The target is a DUF3168 domain-containing protein from Chloroflexota, and the sequence shown may be just one domain of it. Its site is a patch of strands and the loops beside them, approached here by a 93-residue minibinder.

Target sequence: MGLRDAIVTILQTDTALMALLTGGVHAATEISRQNTPGAFDANSEIKPCALVRVGSDVQTGPYATSARTAIEVYFYQRDGYDTIEAAMARTLALLNRVKVADHVWDVQWSDDINEQGDEALQCSLGMSRYYATRMK

Starting binder: SNIKDKVARMVPRKGGKYSLIVRLNDIKGASEKDINEAKQEIADIVKLVLKKYPGVVSSIEKYGDEVIVNLDPKADPKEVDKFIKRLMSILKQ

Co-folded model of the target and the binder:
């Protein structure tokens, strides 16, 4: 199981988080009515949801045995930030200082970007960034 | 020691230096004695592996649930990679 799928699984199996994110947690390239129809309600309005993106591995300095990867979790809600903030806090509790997958990703929270907007979806947006480190 | 589950990461330091950090995973309910014994076991293994790879480590520190292996920036990166590979192989068991 790859890092992105492992992160998505951790988030999707948490009942407290999924009660907040009624539009689900997704691994698609974007939140859209075509790619992630479950992120939208019967009126085609966005539900609280998240998107997990994982960057490319980056070697840590001159050492071939070490890789680091950014994990970005984007949070969406129609209006306001209360659900986004609660979901970001729950996600922190689930992912920070957690060993992920057999090849031993150590996941550490880095920072949040709060109170943003998504112009295409016309909704509220937040993002939490984590770094995953593994030894090859 | 009773604490077997570990995870490692490489961390950049000031001056172009790096540390290998070995964290004890899932220590909920573990005593301070058990944590300290597990960290000492890791440090002892690092010292043992160092016998085959002299000069790759500057120092070893213990902090919280972590053992911090400070890598020598003057060491050949290929030798450091061999040391790390050997060390992680032993720690997985």

At the start, the binder's first two strands meet target K99, D106, T133 and M135, while its second helix lies against the target loop around Y63. All structures and binding outcomes here are computed, and none has been measured. Each step alters the current lead, initially the starting binder, and is compared with it.

## Step 1: N25D

Binder loop residue N25 rests against target K99. What does N25D do to affinity?

Prediction: It reduces it, and no reliable pose emerges. An acid might seem a natural partner for lysine, so the contacts don't explain the loss. The starting binder stays.

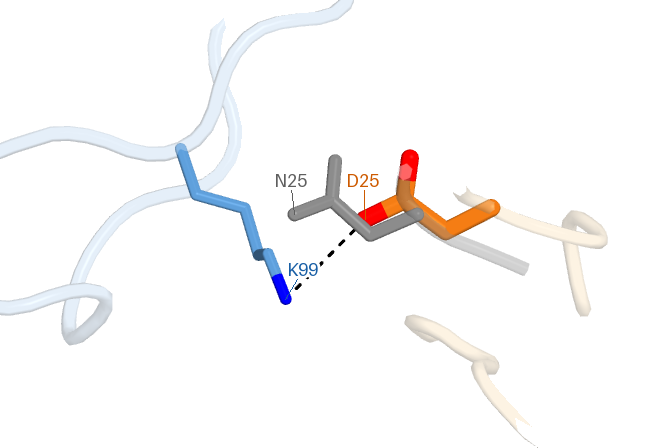
N25D beside target K99, with the old side chain gray, the new one orange and target residues blue. These views use one predicted model apiece and draw its polar contacts as dashes; only those that persist from model to model count as bonds in the text.

## Step 2: V7T, R9N, N25Y

In the binder's first strand, V7 touches target K99 and D106, while R9 salt-bridges to D106 and touches Q108 and T133. Binder N25 meets target K99. Is V7T with R9N and N25Y neutral for binding?

Prediction: No, it's beneficial, and all three changes carry forward. The pose shifts: T7 meets target H103, N9 hydrogen-bonds to K99 and the T133 backbone, and Y25 has no stable partner. Binder M10 gains a backbone bond to target T133, while binder D5 and K6 let go of K99. Closer strand pairing may help, though no single change can be credited.

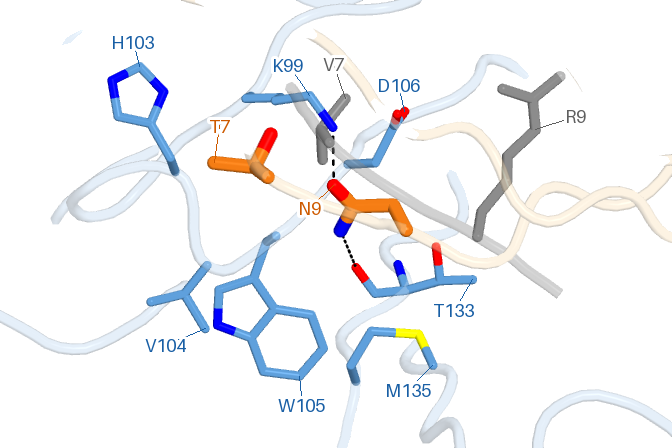
R9N and V7T with target K99, H103, D106 and T133.

## Step 3: L20K, P77N

Binder L20, in the second strand, touches target M135, and P77, in the second helix, sits against target P62 and Y63. Any binding benefit from L20K with P77N?

Prediction: None. The pair is a large liability, with no dependable pose. Polar side chains probably suit these nonpolar contacts poorly.

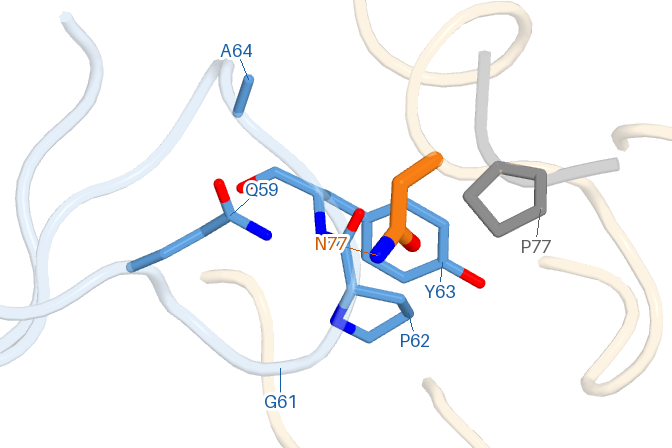
P77N overlaid on the earlier pose, near target P62 and Y63.

## Step 4: K6Y, T7V

In the binder's first strand, K6 has no lasting target contact and T7 touches target H103. Is the K6Y, T7V variant affinity-enhancing, affinity-reducing or neutral?

Prediction: Strongly affinity-reducing, with the pose unresolved. Threonine's hydroxyl may matter in the shifted arrangement, but K6Y could equally be responsible.

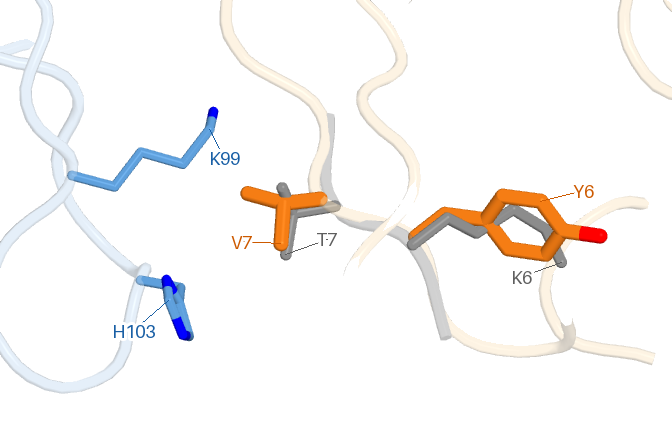
T7V and K6Y overlaid on the earlier pose, near target K99 and H103.

## Step 5: A8N, I21L, D72Y

Binder strand residue A8 grazes target M135, loop residue D72 grazes target Y63, and strand residue I21 makes no regular contact. What are A8N, I21L and D72Y likely to do to binding?

Prediction: Likely diminish it greatly, leaving no convincing pose. Such faint contacts don't explain a loss this large.

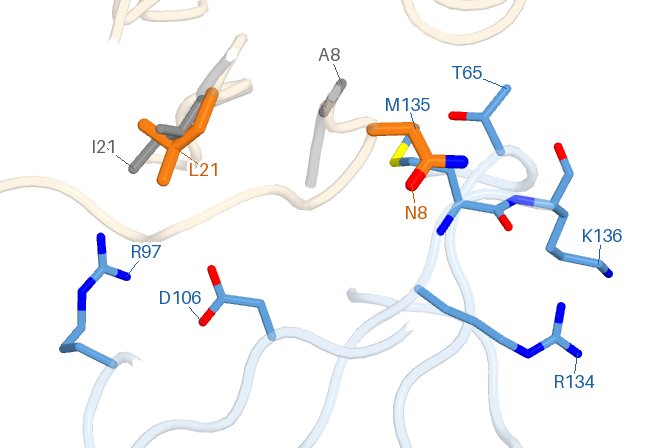
A8N and I21L overlaid on the earlier pose, near target R97, D106 and M135.

## Step 6: V11F, P77A, D81V

Binder strand residue V11 brushes target D106 and Q108. Binder P77 touches target P62 and Y63, while its helix neighbor D81 lies against Y63 and hydrogen-bonds to the A64 and T65 backbone and the T65 side chain. What do V11F, P77A and D81V do to affinity?

Prediction: They reduce it sharply, and the pose becomes uncertain. Valine cannot make aspartate's side-chain hydrogen bonds, a plausible cause among three changes.

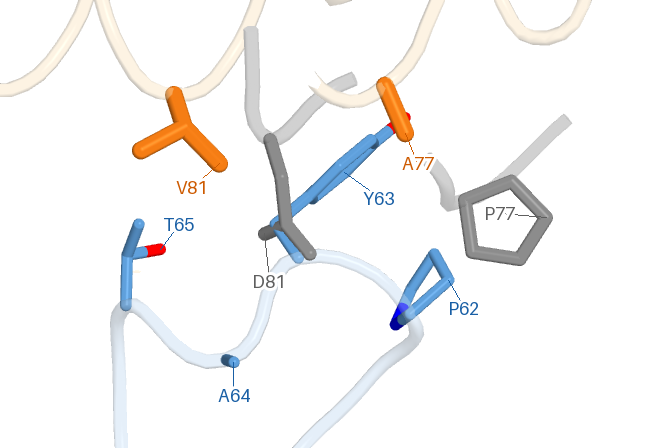
D81V and P77A beside target P62, Y63, A64 and T65.

## Step 7: T7M, E66Q, K85L

Binder T7 meets target H103, helix residue K85 meets target T65, and binder strand residue E66 currently has no firm partner. Is T7M with E66Q and K85L neutral for binding?

Prediction: No, it's highly detrimental, with no trustworthy pose. Replacing T7 again accompanies a loss, but the two removed charges may also matter.

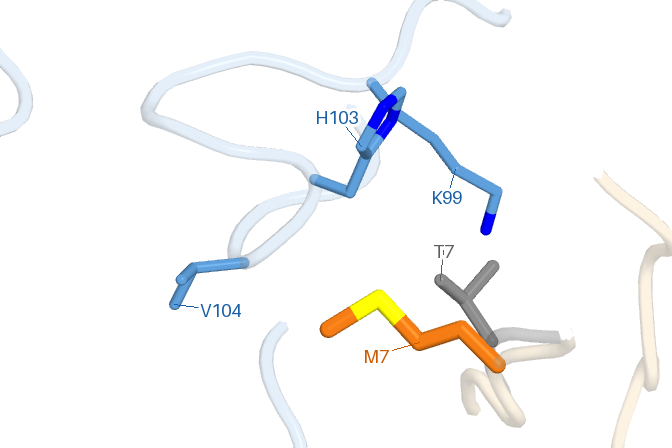
T7M overlaid on the earlier pose, near target K99, H103 and V104.

## Step 8: V11I, Y18L, I21L

Binder Y18, in the second strand, spans target T60, G61, P62 and Y63. Binder V11 skims target D106 and Q108, and binder I21 has no consistent contact. Any binding benefit from V11I, Y18L and I21L?

Prediction: None, and the cost is large, with no clear pose. Leucine may cover the loop less well than a flat aromatic ring, though that change isn't isolated.

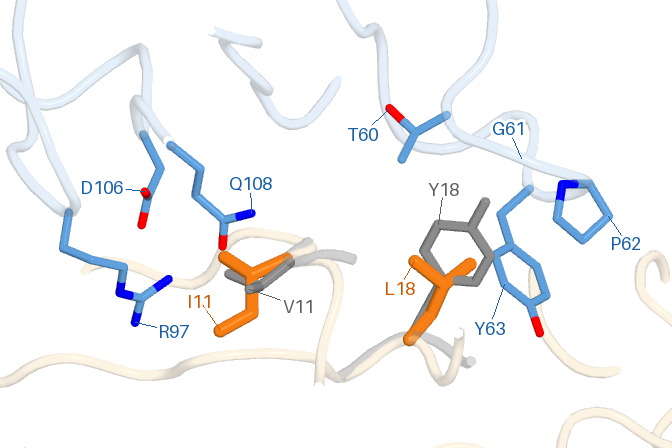
Y18L and V11I overlaid on the earlier pose, with target T60 to Y63, D106 and Q108.

## Step 9: K39L, L48K, I84N

Binder K39 and L48, in the first helix, make no sustained target contact, while I84, in the second, touches target T65. How does the K39L, L48K, I84N variant classify?

Prediction: Affinity-enhancing, so it becomes the current lead. N84 hydrogen-bonds to target T65 and touches M135, which binder M88 now also reaches. Pairing an amide with threonine's hydroxyl is a plausible reason, although L39 and K48, still off the interface, could contribute indirectly.

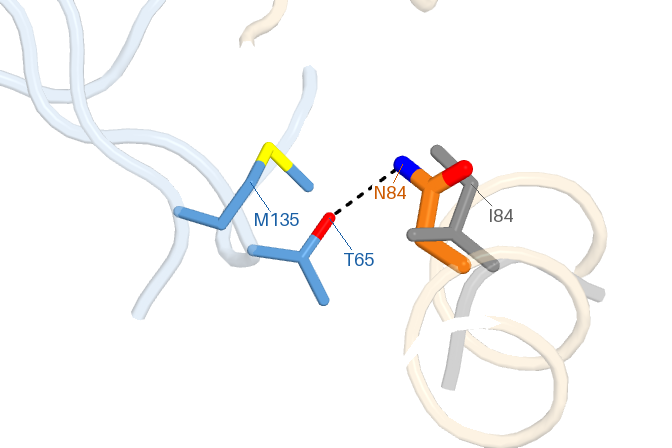
I84N with target T65 and M135.

## Step 10: N9W

Binder N9 hydrogen-bonds to the backbone of target V104 and T133 and touches D106. What's N9W likely to do to binding?

Prediction: Likely diminish it greatly. W9 touches target D106 and T133 but makes neither hydrogen bond, and binder M10 loses its backbone bond to T133. The bulky ring probably disrupts the strand pairing.

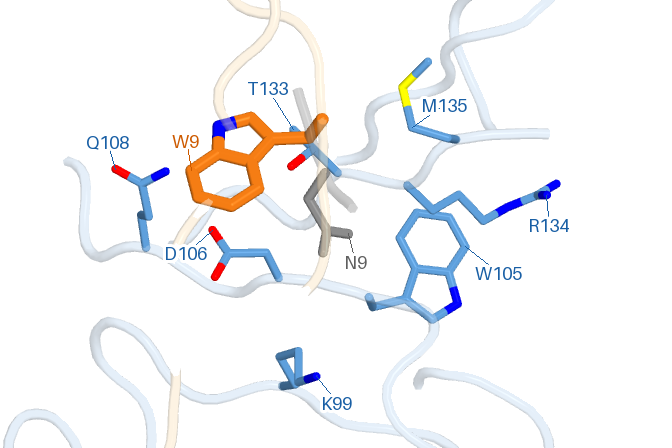
N9W with target K99, D106, T133 and M135.

## Step 11: K62L

Binder K62, in the third strand, has no persistent contact with the target. What does K62L do to affinity?

Prediction: It raises it, and the change is kept. L62 also stays off the interface, while binder M10 trades contact with target T60 for M135. The effect is presumably indirect, and the contacts don't establish a cause.

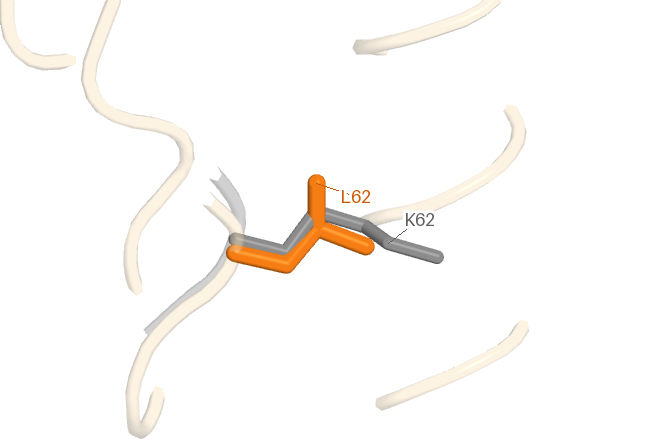
K62L, with no target residue close enough to draw.

## Step 12: N9G, L20R, I21V

Binder N9 now hydrogen-bonds to target K99 as well as the V104 and T133 backbone. Binder L20 touches target M135, and binder I21 brushes target R97 and K99. Is N9G with L20R and I21V neutral for binding?

Prediction: No, it's very detrimental, and no credible pose remains. Glycine removes the bonding amide and arginine puts charge at a nonpolar contact, so either could be the cause.

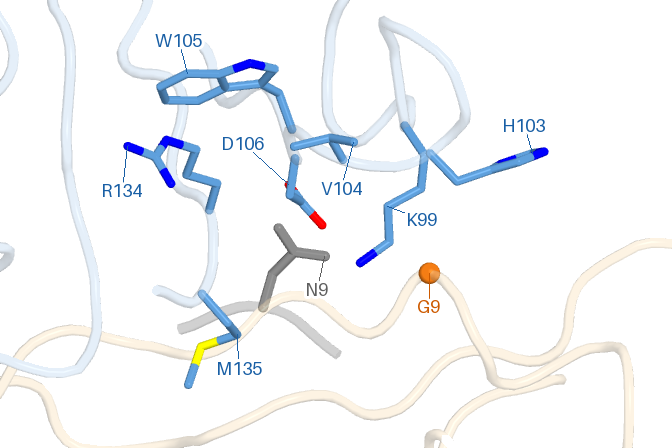
N9G overlaid on the earlier pose, near target K99, V104 and D106.

## Step 13: D26N, G64K

Binder D26 and G64 sit in loops without stable target contacts. Any binding benefit from D26N with G64K?

Prediction: Yes, a benefit, and both changes join the current lead. Neither new residue engages the target, so the contacts leave the gain unexplained.

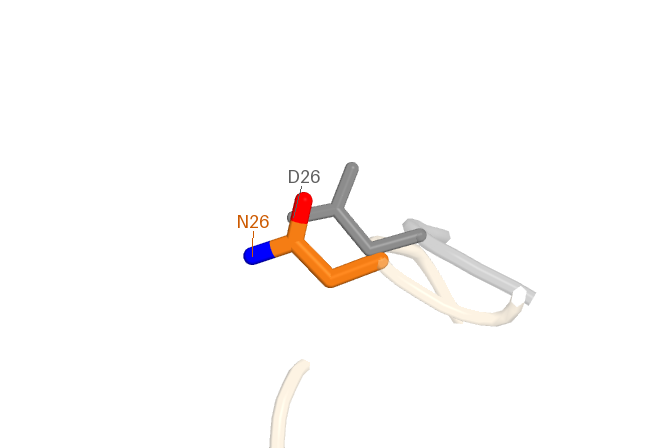
D26N, with no target residue near enough to show.

## Step 14: D81A

Binder D81 lies along target Y63, A64 and T65, hydrogen-bonding to the last two. Is D81A affinity-enhancing, affinity-reducing or neutral?

Prediction: Strongly affinity-reducing, without a reliable pose. This change stands alone, suggesting that the carboxylate anchors the helix to the target loop. Step 6 fits that reading.

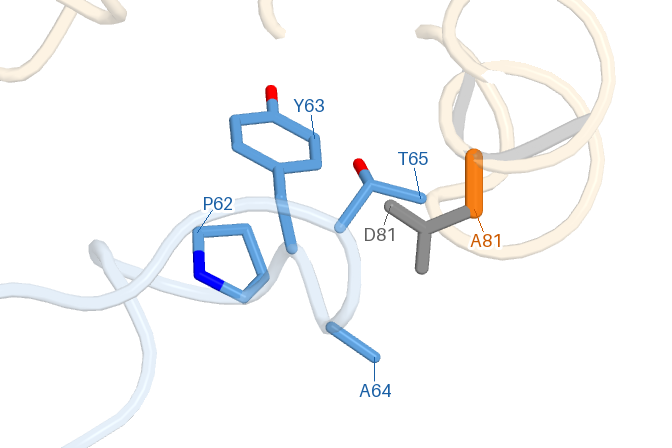
D81A overlaid on the earlier pose, beside target Y63, A64 and T65.

## Step 15: P12L, N84I

Binder P12, in the first strand, makes a backbone hydrogen bond to target Q108. Binder N84 bonds to target T65 and touches M135. What are P12L and N84I likely to do to binding?

Prediction: Likely diminish it substantially. L12 loses target Q108, I84 keeps only M135, and binder N9's hydrogen bonds rearrange. Loosening at both strand and helix may explain the result.

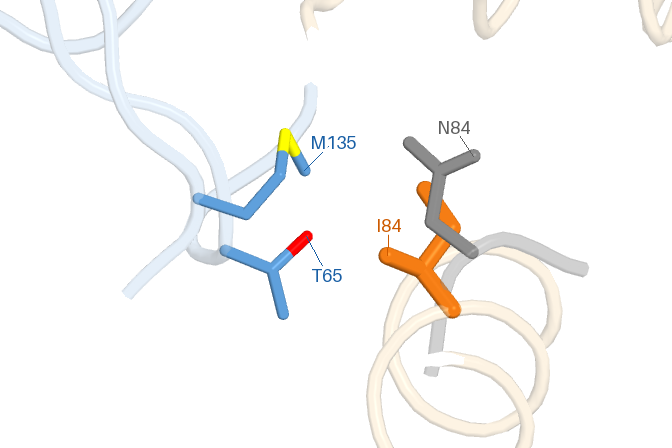
N84I with target T65 and M135.

## Step 16: N84R

In the current lead, binder N84 still bonds to target T65 and touches M135. What does N84R alone do to affinity?

Prediction: It reduces it greatly. R84 keeps those contacts and adds a bond to the T65 backbone. Elsewhere some contacts form, but binder N9 loses its bond to target K99, binder M10 leaves M135 and binder V11 leaves R97. The long, charged side chain may displace the first strand, so hydrogen bonding here seems insufficient without the right size.

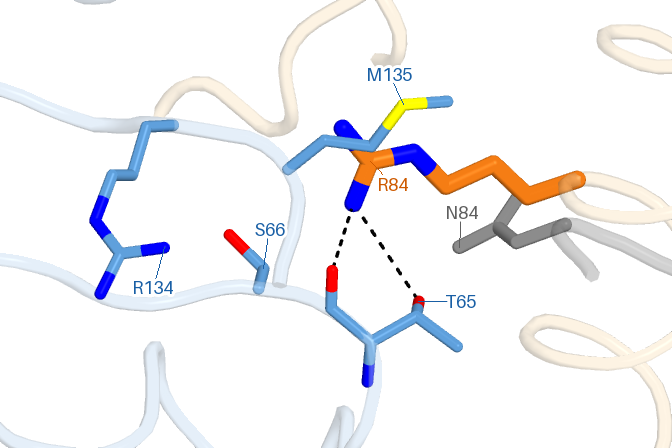
N84R with target T65, S66, R134 and M135.

## Step 17: A8V, M10E

Binder A8 grazes target K99 and M135. Binder M10 nestles against target Y63, S66 and M135, with a backbone bond to T133. Is A8V with M10E neutral for binding?

Prediction: No, it's severely detrimental, and the pose is undetermined. Burying glutamate in a largely nonpolar spot is probably costly, and valine may add crowding.

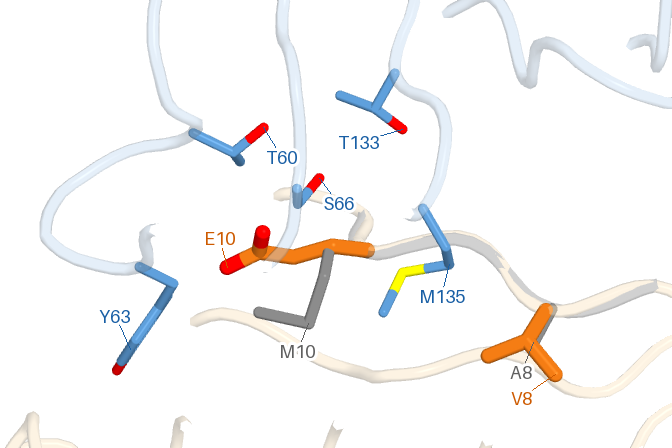
M10E and A8V overlaid on the earlier pose, near target Y63, S66, T133 and M135.

## Step 18: P12V, Y18R, V80I

Binder P12 bonds through its backbone to target Q108, binder Y18 covers target T60 to Y63, and binder helix residue V80 touches Y63. Any binding benefit from P12V, Y18R and V80I?

Prediction: None. They are a major liability, with no dependable pose. Losing the aromatic ring is a suspect, as in step 8, but the other changes could contribute.

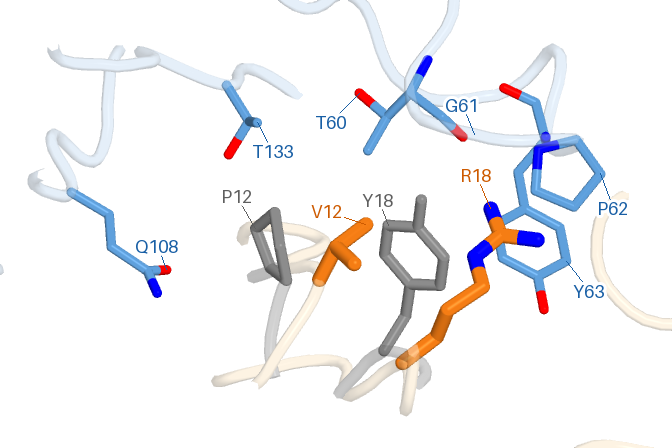
Y18R and P12V overlaid on the earlier pose, with target T60 to Y63, Q108 and T133.

## What does this target want from a binder?

The best design is the lead from step 13, carrying V7T, R9N, N25Y, K39L, L48K, I84N, K62L, D26N and G64K. It is predicted to bind far better than the start, with a confidently modelled interface.

Final binder: SNIKDKTANMVPRKGGKYSLIVRLYNIKGASEKDINEALQEIADIVKKVLKKYPGVVSSIELYKDEVIVNLDPKADPKEVDKFNKRLMSILKQ

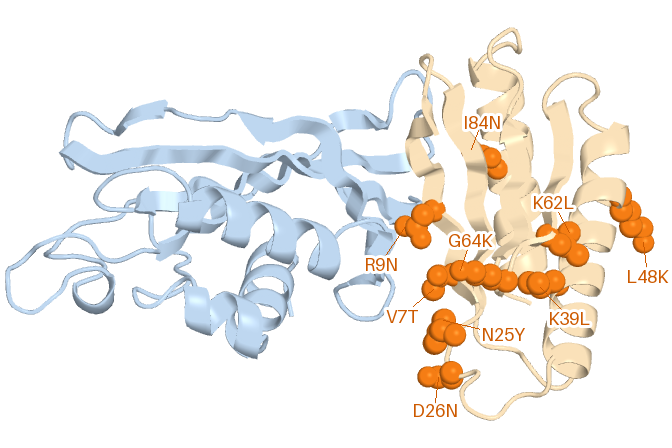
The final complex, with the target pale blue, the binder pale orange and side chains that differ from the start as orange spheres.

The predictions favor compact polar residues at three binder positions: N9 bonding to target K99 and the V104 and T133 backbone, D81 holding target A64 and T65, and N84 pairing with T65. Single changes support each, disfavoring tryptophan at 9, alanine at 81 and arginine at 84.

They also favor nonpolar cover for target P62, Y63 and M135, supplied by binder M10, aromatic Y18, L20, P77, V80 and M88. Binder T7 beside target H103 and the backbone bonds of binder M10 and P12 appear worth keeping. This evidence is less direct, coming from contacts and combined changes. On these predictions, avoid putting charge into the nonpolar patch, crowding the first strand or stripping hydrogen bonds from the Y63 loop.